The starting design is a 114-residue nanobody (VHH) directed at a putative PIN family toxin from an Alphaproteobacteria toxin-antitoxin system.

Target sequence: MKVVIDTNIFVSAIMNADGAPRQVIRLCLEERLVPLISNALFAEYEDVCGRDTLFDDRFISKEERTALLDAFLSSCLWIPIYYLWRPNLRDEGDNHLVELAVGGGASALITANKRDFAQAELLFPQLEIHTAGEFLIRRKL

Starting nanobody: QVQLVETGGGLVQPGGSLRLSCTASGFTGRIKFGTWYRQAPGKQRELVAVIAVVNGRTNYTDSVRGRFTISRDNTKNMVYLQMNSLKPEDTAVYYCNVQLSRSWGQGTQVTVSS

Structure prediction before any mutation:
Amino acid sequence: MKVVIDTNIFVSAIMNADGAPRQVIRLCLEERLVPLISNALFAEYEDVCGRDTLFDDRFISKEERTALLDAFLSSCLWIPIYYLWRPNLRDEGDNHLVELAVGGGASALITANKRDFAQAELLFPQLEIHTAGEFLIRRKL
Amino acid sequence: QVQLVETGGGLVQPGGSLRLSCTASGFTGRIKFGTWYRQAPGKQRELVAVIAVVNGRTNYTDSVRGRFTISRDNTKNMVYLQMNSLKPEDTAVYYCNVQLSRSWGQGTQVTVSS
């Protein structure tokens, strides 16, 4: 199953060993989910994971999260994104996630903040937009 | 379910060497992310070493850097820990984990004593 995973899910997965975000990342490492990635999302992952103030070393050290990001990115399917098509969202910062999900044929976009994508749900009703917990429940994962 | 089995522990003298093995089963695909932890009596489990298989990136807690080496066999679902120049403070039960598995093995005891 192809999915797009917002960076806030990866951060949450690092910070809670027993949470739904961690389970989503685990399914990607186990090749049960196929996370899509674009150049824009890759740049966001590198930027966010490099911000030491977002993380508590009691849960996962900097050494571990750096290696984990490399392993996660190795599981991703790279999608070239062309500017010939745009989802026309109000928040330009979120357009690239929807572009990736639609352009790459993802079944779901997984994010901690569904409200940022309310217009995408109207434009693309076949694209499921869920929190990690909702996704796991709906897909019986 | 993922099942993890650690082997290779034992009693060694200070300065000795051991090679730990981690056999992973019960999942599809190949190991992409592997870790070794250790737990001494009365202490919390702590990181020893980590490997990202795709690029061979390894890292170590400071107390073992230069003495321990984590590796993976590309043809097997196994992760290894080569431990050299062992010290009494390395005495602990050693656990592996792969793919962020929520399952743990029983671990393997390493005892460094004269």

All structures and binding outcomes here are computed predictions, untested by experiment. Residues are numbered sequentially along each chain, without an antibody numbering scheme.

The nanobody lies across a mostly helical surface. In CDR1, Lys32 forms a salt bridge with target Glu31, and Phe33 rests on target Ala67, Leu68 and Ala71. CDR2 follows the same helix, with Asn55 and Arg57 meeting target Asp70, while framework Tyr37 and Leu47 reach target Glu64. CDR3 covers the target stretch from Arg22 to Leu29. This design is the current lead until another replaces it.

## Design 1: F33A/R57N

Predicted engagement of the target by the F33A/R57N variant wanes sharply. No reliable complex emerges, so the explanation is inferred from the old contacts. Alanine removes the ring covering target Ala67, Leu68 and Ala71, and asparagine removes the charge paired with target Asp70. Either loss could contribute.

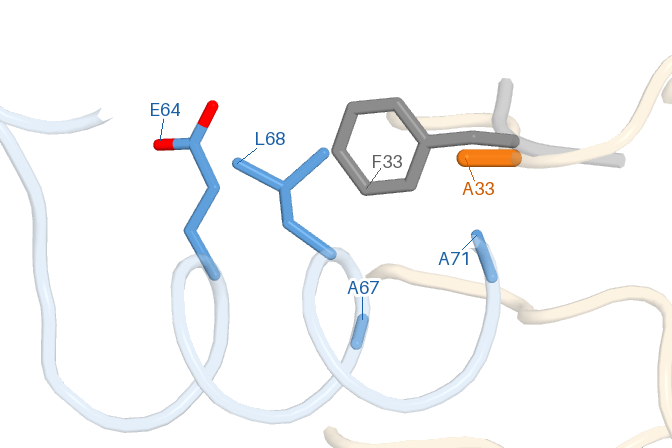
F33A beside target Glu64, Ala67, Leu68 and Ala71, with the old side chain gray, the new one orange and target residues blue. In every panel, a dashed line is a polar contact in that particular model; the discussion ignores those that don't recur across predictions.

## Design 2: A52V/R102D

Carrying A52V/R102D, the binder is expected to attach less firmly than the current lead. Valine extends position 52's reach from target Ala67 to Asp70 and Ala71. In CDR3, aspartate looks a better charge match for target Arg26, yet it hardly reaches that residue and loses Arg102's hydrogen bond to target Gln23. A new salt bridge from binder Arg65 to target Glu63 does not rescue the pair.

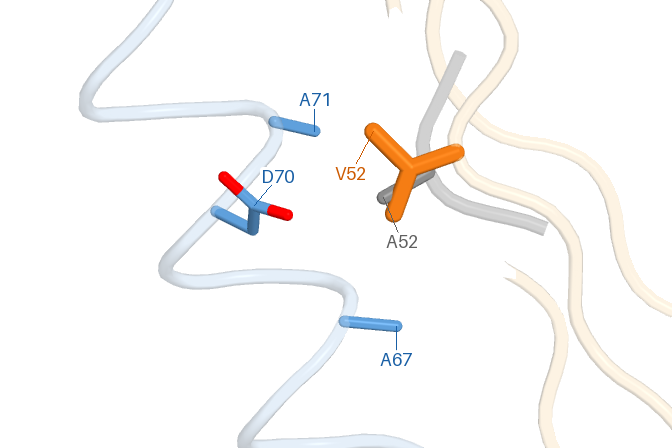
A52V with target Ala67, Asp70 and Ala71.

## Design 3: A52L

For A52L, the model expects binding to fall steeply. Binder Ala52 sits directly against target Ala67, and the leucine variant cannot be placed with confidence. The gap between CDR2 and the helix is probably too narrow for leucine.

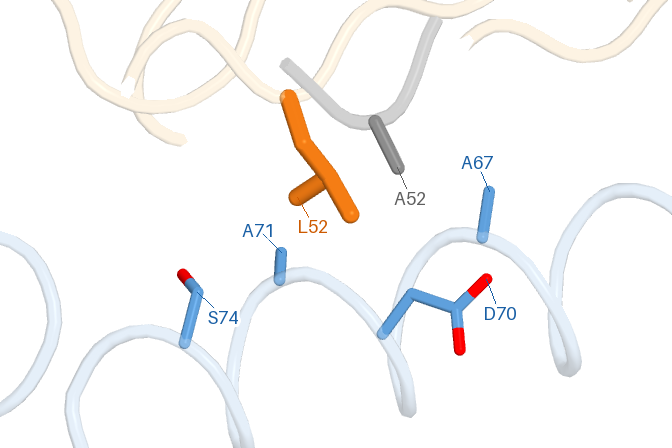
A52L with target Ala67, Asp70, Ala71 and Ser74.

## Design 4: F33M/T35H/R57K

In the calculations, F33M/T35H/R57K appears to compromise binding severely. Methionine replaces the flat ring on the target helix, histidine adds bulk where binder Thr35 only grazes target Glu64, and lysine keeps a positive charge at the position facing target Asp70. With no dependable structure, the blame cannot be divided.

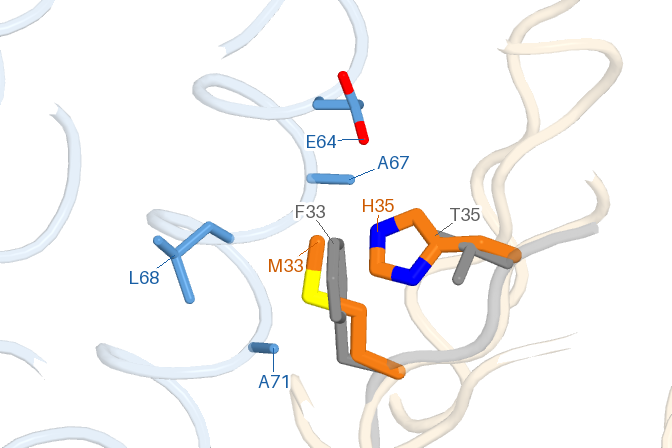
F33M/T35H with target Glu64, Ala67, Leu68 and Ala71.

## Design 5: R57F/Q99N

The binder bearing R57F/Q99N is predicted to stick better than the current lead. Position 57 trades its salt bridge with target Asp70 for aromatic packing against target Thr66 and Ala67. Asn99 rests on target Leu29, whose backbone Gln99 had hydrogen-bonded. Binder Ala52 also gains contact with target Asp70 and Ala71, suggesting that a closer CDR2 fit outweighs the lost polar bonds. Neither swap is tested alone, and both carry forward.

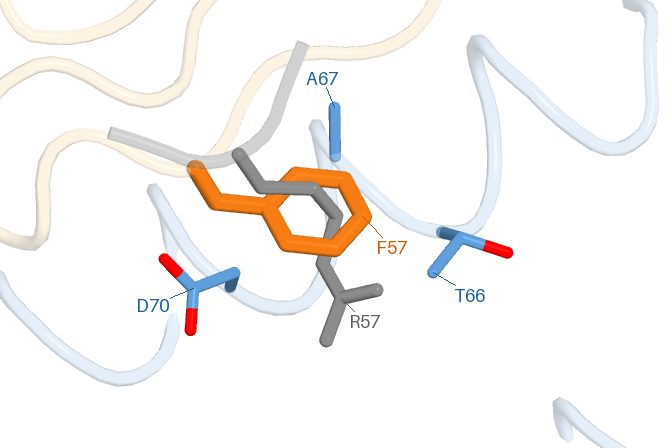
R57F with target Thr66, Ala67 and Asp70.

## Design 6: V50N

By prediction, V50N likely makes a far looser binder than the current lead. Valine lies against target Ala67, whereas asparagine only brushes it and target Glu64. Binder Tyr37 also loses its hydrogen bond and packing with Glu64, and binder Ala52 leaves target Asp70. With these neighbours, valine seems to help seat the binder.

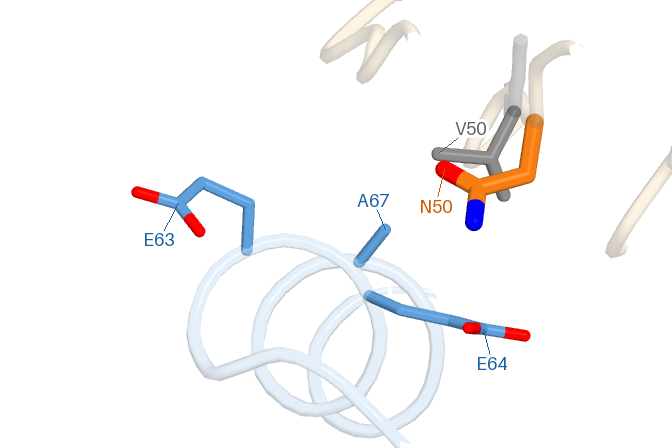
V50N with target Glu63, Glu64 and Ala67.

## Design 7: F33Q/F57L/R102L

Modelled engagement by the F33Q/F57L/R102L variant drops heavily, and its placement is uncertain. Two aromatic rings leave the helix around target Ala67, and the arginine lying along target Arg26 goes too. Polar glutamine plausibly suits the nonpolar patch under position 33 poorly, but its effect is not isolated.

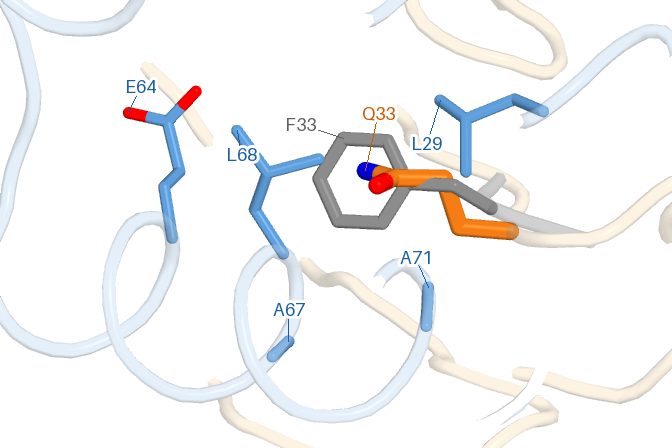
F33Q, overlaid on the earlier design's pose, with target Leu29, Glu64, Ala67, Leu68 and Ala71.

## Design 8: L100G/S101R/R102W

Carrying L100G/S101R/R102W, the binder is predicted to attach far less firmly, with no convincing binding mode. Glycine deletes the side chain bridging target Arg22, Leu29 and Leu68 and may loosen CDR3. The other swaps put a positive charge at 101 and a bulky ring at 102, both near target Arg26, and could add to the damage.

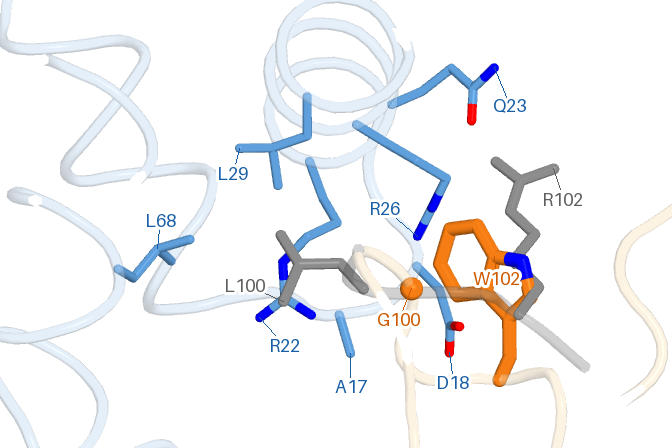
L100G/R102W, overlaid on the earlier design's pose, with target residues including Arg22, Arg26, Leu29 and Leu68.

## Design 9: R102T

For R102T, the model expects a large fall in binding. Binder Arg102 lies along target Arg26 despite their like charges, while threonine scarcely reaches it. Across the interface, binder Asn55 loses its hydrogen bond and packing with target Asp70. Arginine's long side chain apparently contributes more than the repulsion costs.

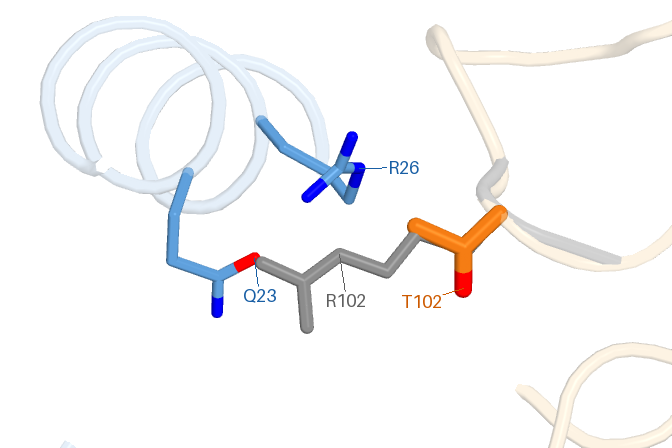
R102T with target Gln23 and Arg26.

## Design 10: A52Y/L100Q/R102Q

As computed, A52Y/L100Q/R102Q appears to weaken binding greatly, and no trustworthy complex results. Tyrosine probably crowds the helix at target Ala67, Asp70 and Ala71. The glutamines put a polar group at the site facing target Leu29 and Leu68 and shorten the side chain beside target Arg26.

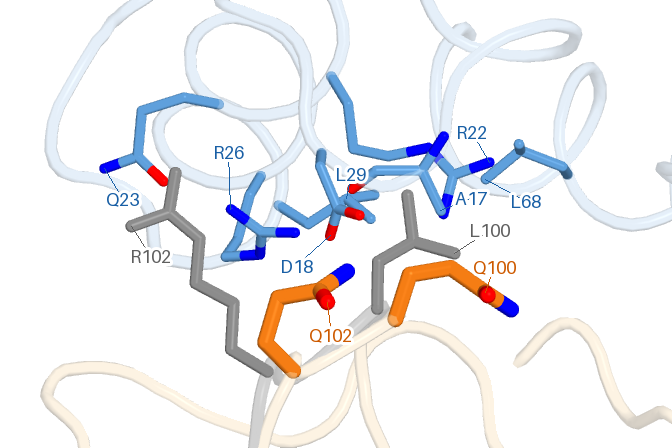
L100Q/R102Q, overlaid on the earlier design's pose, with target residues including Arg22, Arg26, Leu29 and Leu68.

## Design 11: A52S/S101Y/R102S

The binder bearing A52S/S101Y/R102S is expected to stick much worse than the current lead. Tyr101 gains packing on target Arg26 and a hydrogen bond to target Glu30, and binder Val54 picks up target Asp70. However, Ser52 loses target Ala67, Ser102 makes only glancing contacts, and binder Asn55 again parts from Asp70. The resemblance to R102T suggests that shortening position 102 contributes.

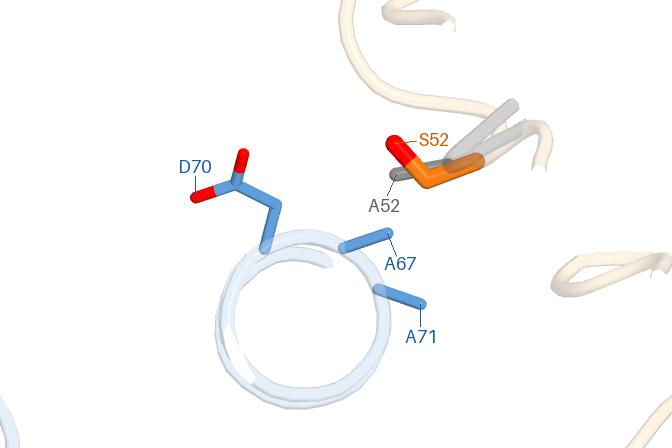
A52S with target Ala67, Asp70 and Ala71.

## Design 12: T28I/R30N/A52M

T28I/R30N/A52M likely gives a much looser binder, according to the model, which finds no secure placement. Binder Thr28 and Arg30 only skim the target around Leu29, Glu30 and Glu31, whereas binder Ala52 fits closely against the helix. Crowding by methionine would agree with A52L, though the CDR1 swaps may also matter.

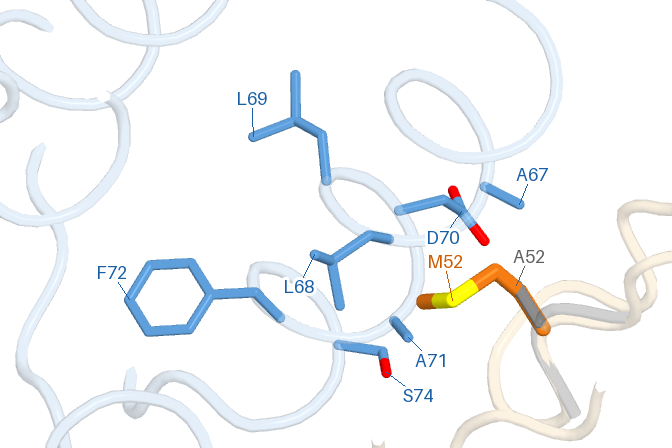
A52M, overlaid on the earlier design's pose, with target residues including Ala67, Asp70, Ala71 and Ser74.

## Design 13: F33Y

Predicted engagement of the target by the F33Y variant intensifies. The ring keeps its contacts with target Ala67, Leu68 and Ala71, and tyrosine adds a hydrogen bond to the backbone of target Glu64. Adding a polar bond without sacrificing packing plausibly explains the gain. F33Y joins R57F/Q99N in the current lead.

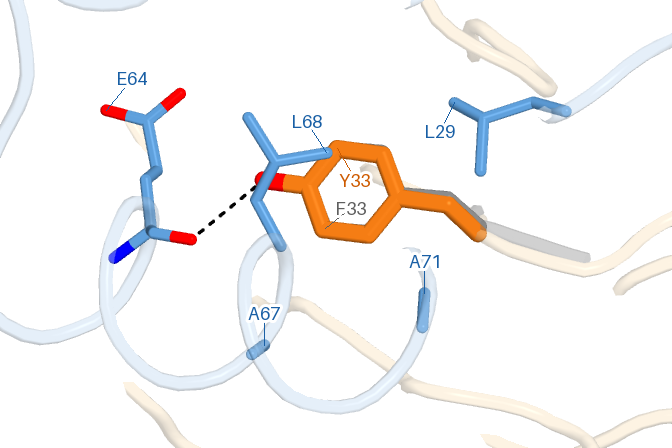
F33Y with target Leu29, Glu64, Ala67, Leu68 and Ala71.

## Design 14: A52N/F57M/L100A

Carrying A52N/F57M/L100A, the binder is expected to attach much less firmly, and its position is unresolved. Asparagine enlarges the tightly fitted position 52, methionine removes the ring on target Thr66 and Ala67, and alanine is probably too short to span target Arg22, Leu29 and Leu68.

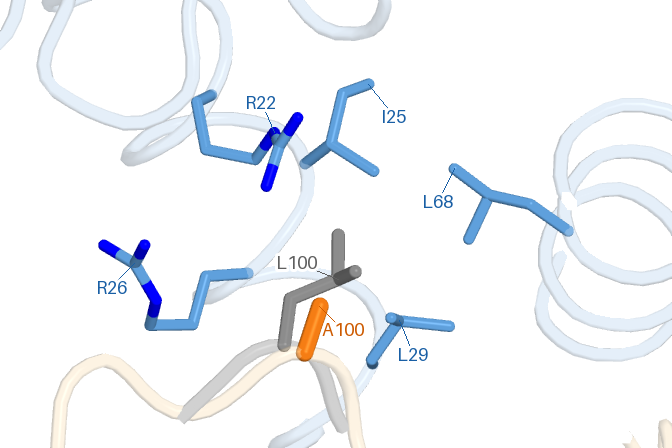
L100A, overlaid on the earlier design's pose, with target Arg22, Ile25, Arg26, Leu29 and Leu68.

## Design 15: K32Y/V50N/N55H

For K32Y/V50N/N55H, the model expects binding to rise, and all three swaps are kept. Tyr32 replaces lysine's salt bridge to target Glu31 with a hydrogen bond. It gives up a hydrogen bond to target Ser75 but spreads across target Leu29, Glu31, Ser74 and Ser75. His55 preserves the hydrogen bond to target Asp70, which binder Phe57 now also contacts.

Asn50 again makes little contact. Binder Tyr33 and Tyr37 lose their hydrogen bonds to target Glu64, and Tyr33 leaves target Ala67. Since V50N alone does badly in an earlier background, the other swaps may be compensating for it.

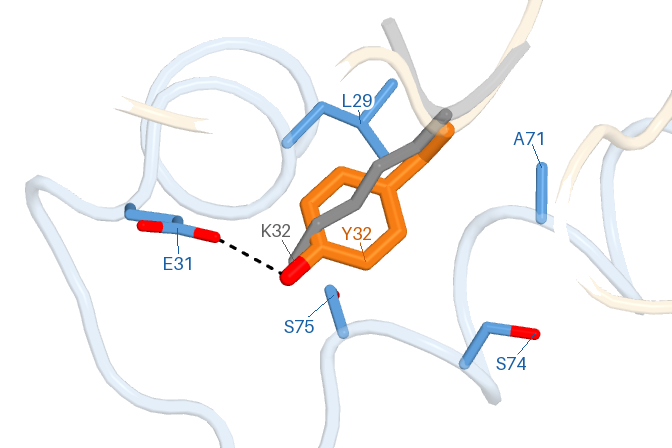
K32Y with target Leu29, Glu31, Ala71, Ser74 and Ser75.

## What the target favors

The best design overall is design 15, which carries K32Y/F33Y/V50N/N55H/R57F/Q99N. It is predicted to bind far better than the start, with a confidently modelled interface.

Final sequence: QVQLVETGGGLVQPGGSLRLSCTASGFTGRIYYGTWYRQAPGKQRELVANIAVVHGFTNYTDSVRGRFTISRDNTKNMVYLQMNSLKPEDTAVYYCNVNLSRSWGQGTQVTVSS

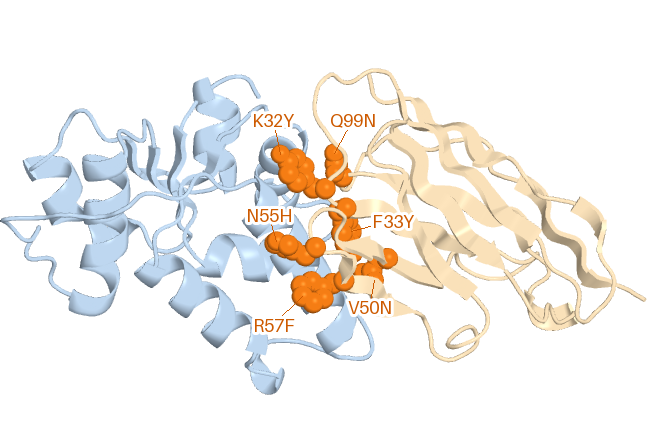
The whole final complex, with the target pale blue, the binder pale orange and side chains that differ from the start as orange spheres.

The predictions favor close packing on the target's helices, with hydrogen bonds around it. At the centre, they favor an aromatic ring at binder position 33 over target Leu68 and Ala71, a small alanine at 52, and leucine at 100 against target Arg22, Leu29 and Leu68, although Leu100 is only changed alongside other swaps. Binder Arg102 is worth keeping despite the like charge of target Arg26.

Around that centre, the favored combinations place binder Tyr32 near target Glu31 and Ser75, His55 and Phe57 at target Asp70, and Asn99 on target Leu29. Their individual contributions remain unknown, and Asn50 has no demonstrated benefit of its own. The predictions argue against bulk at 52, removing the ring at 33, and small or polar replacements for Leu100. They also discourage shortening Arg102 merely to relieve a charge clash.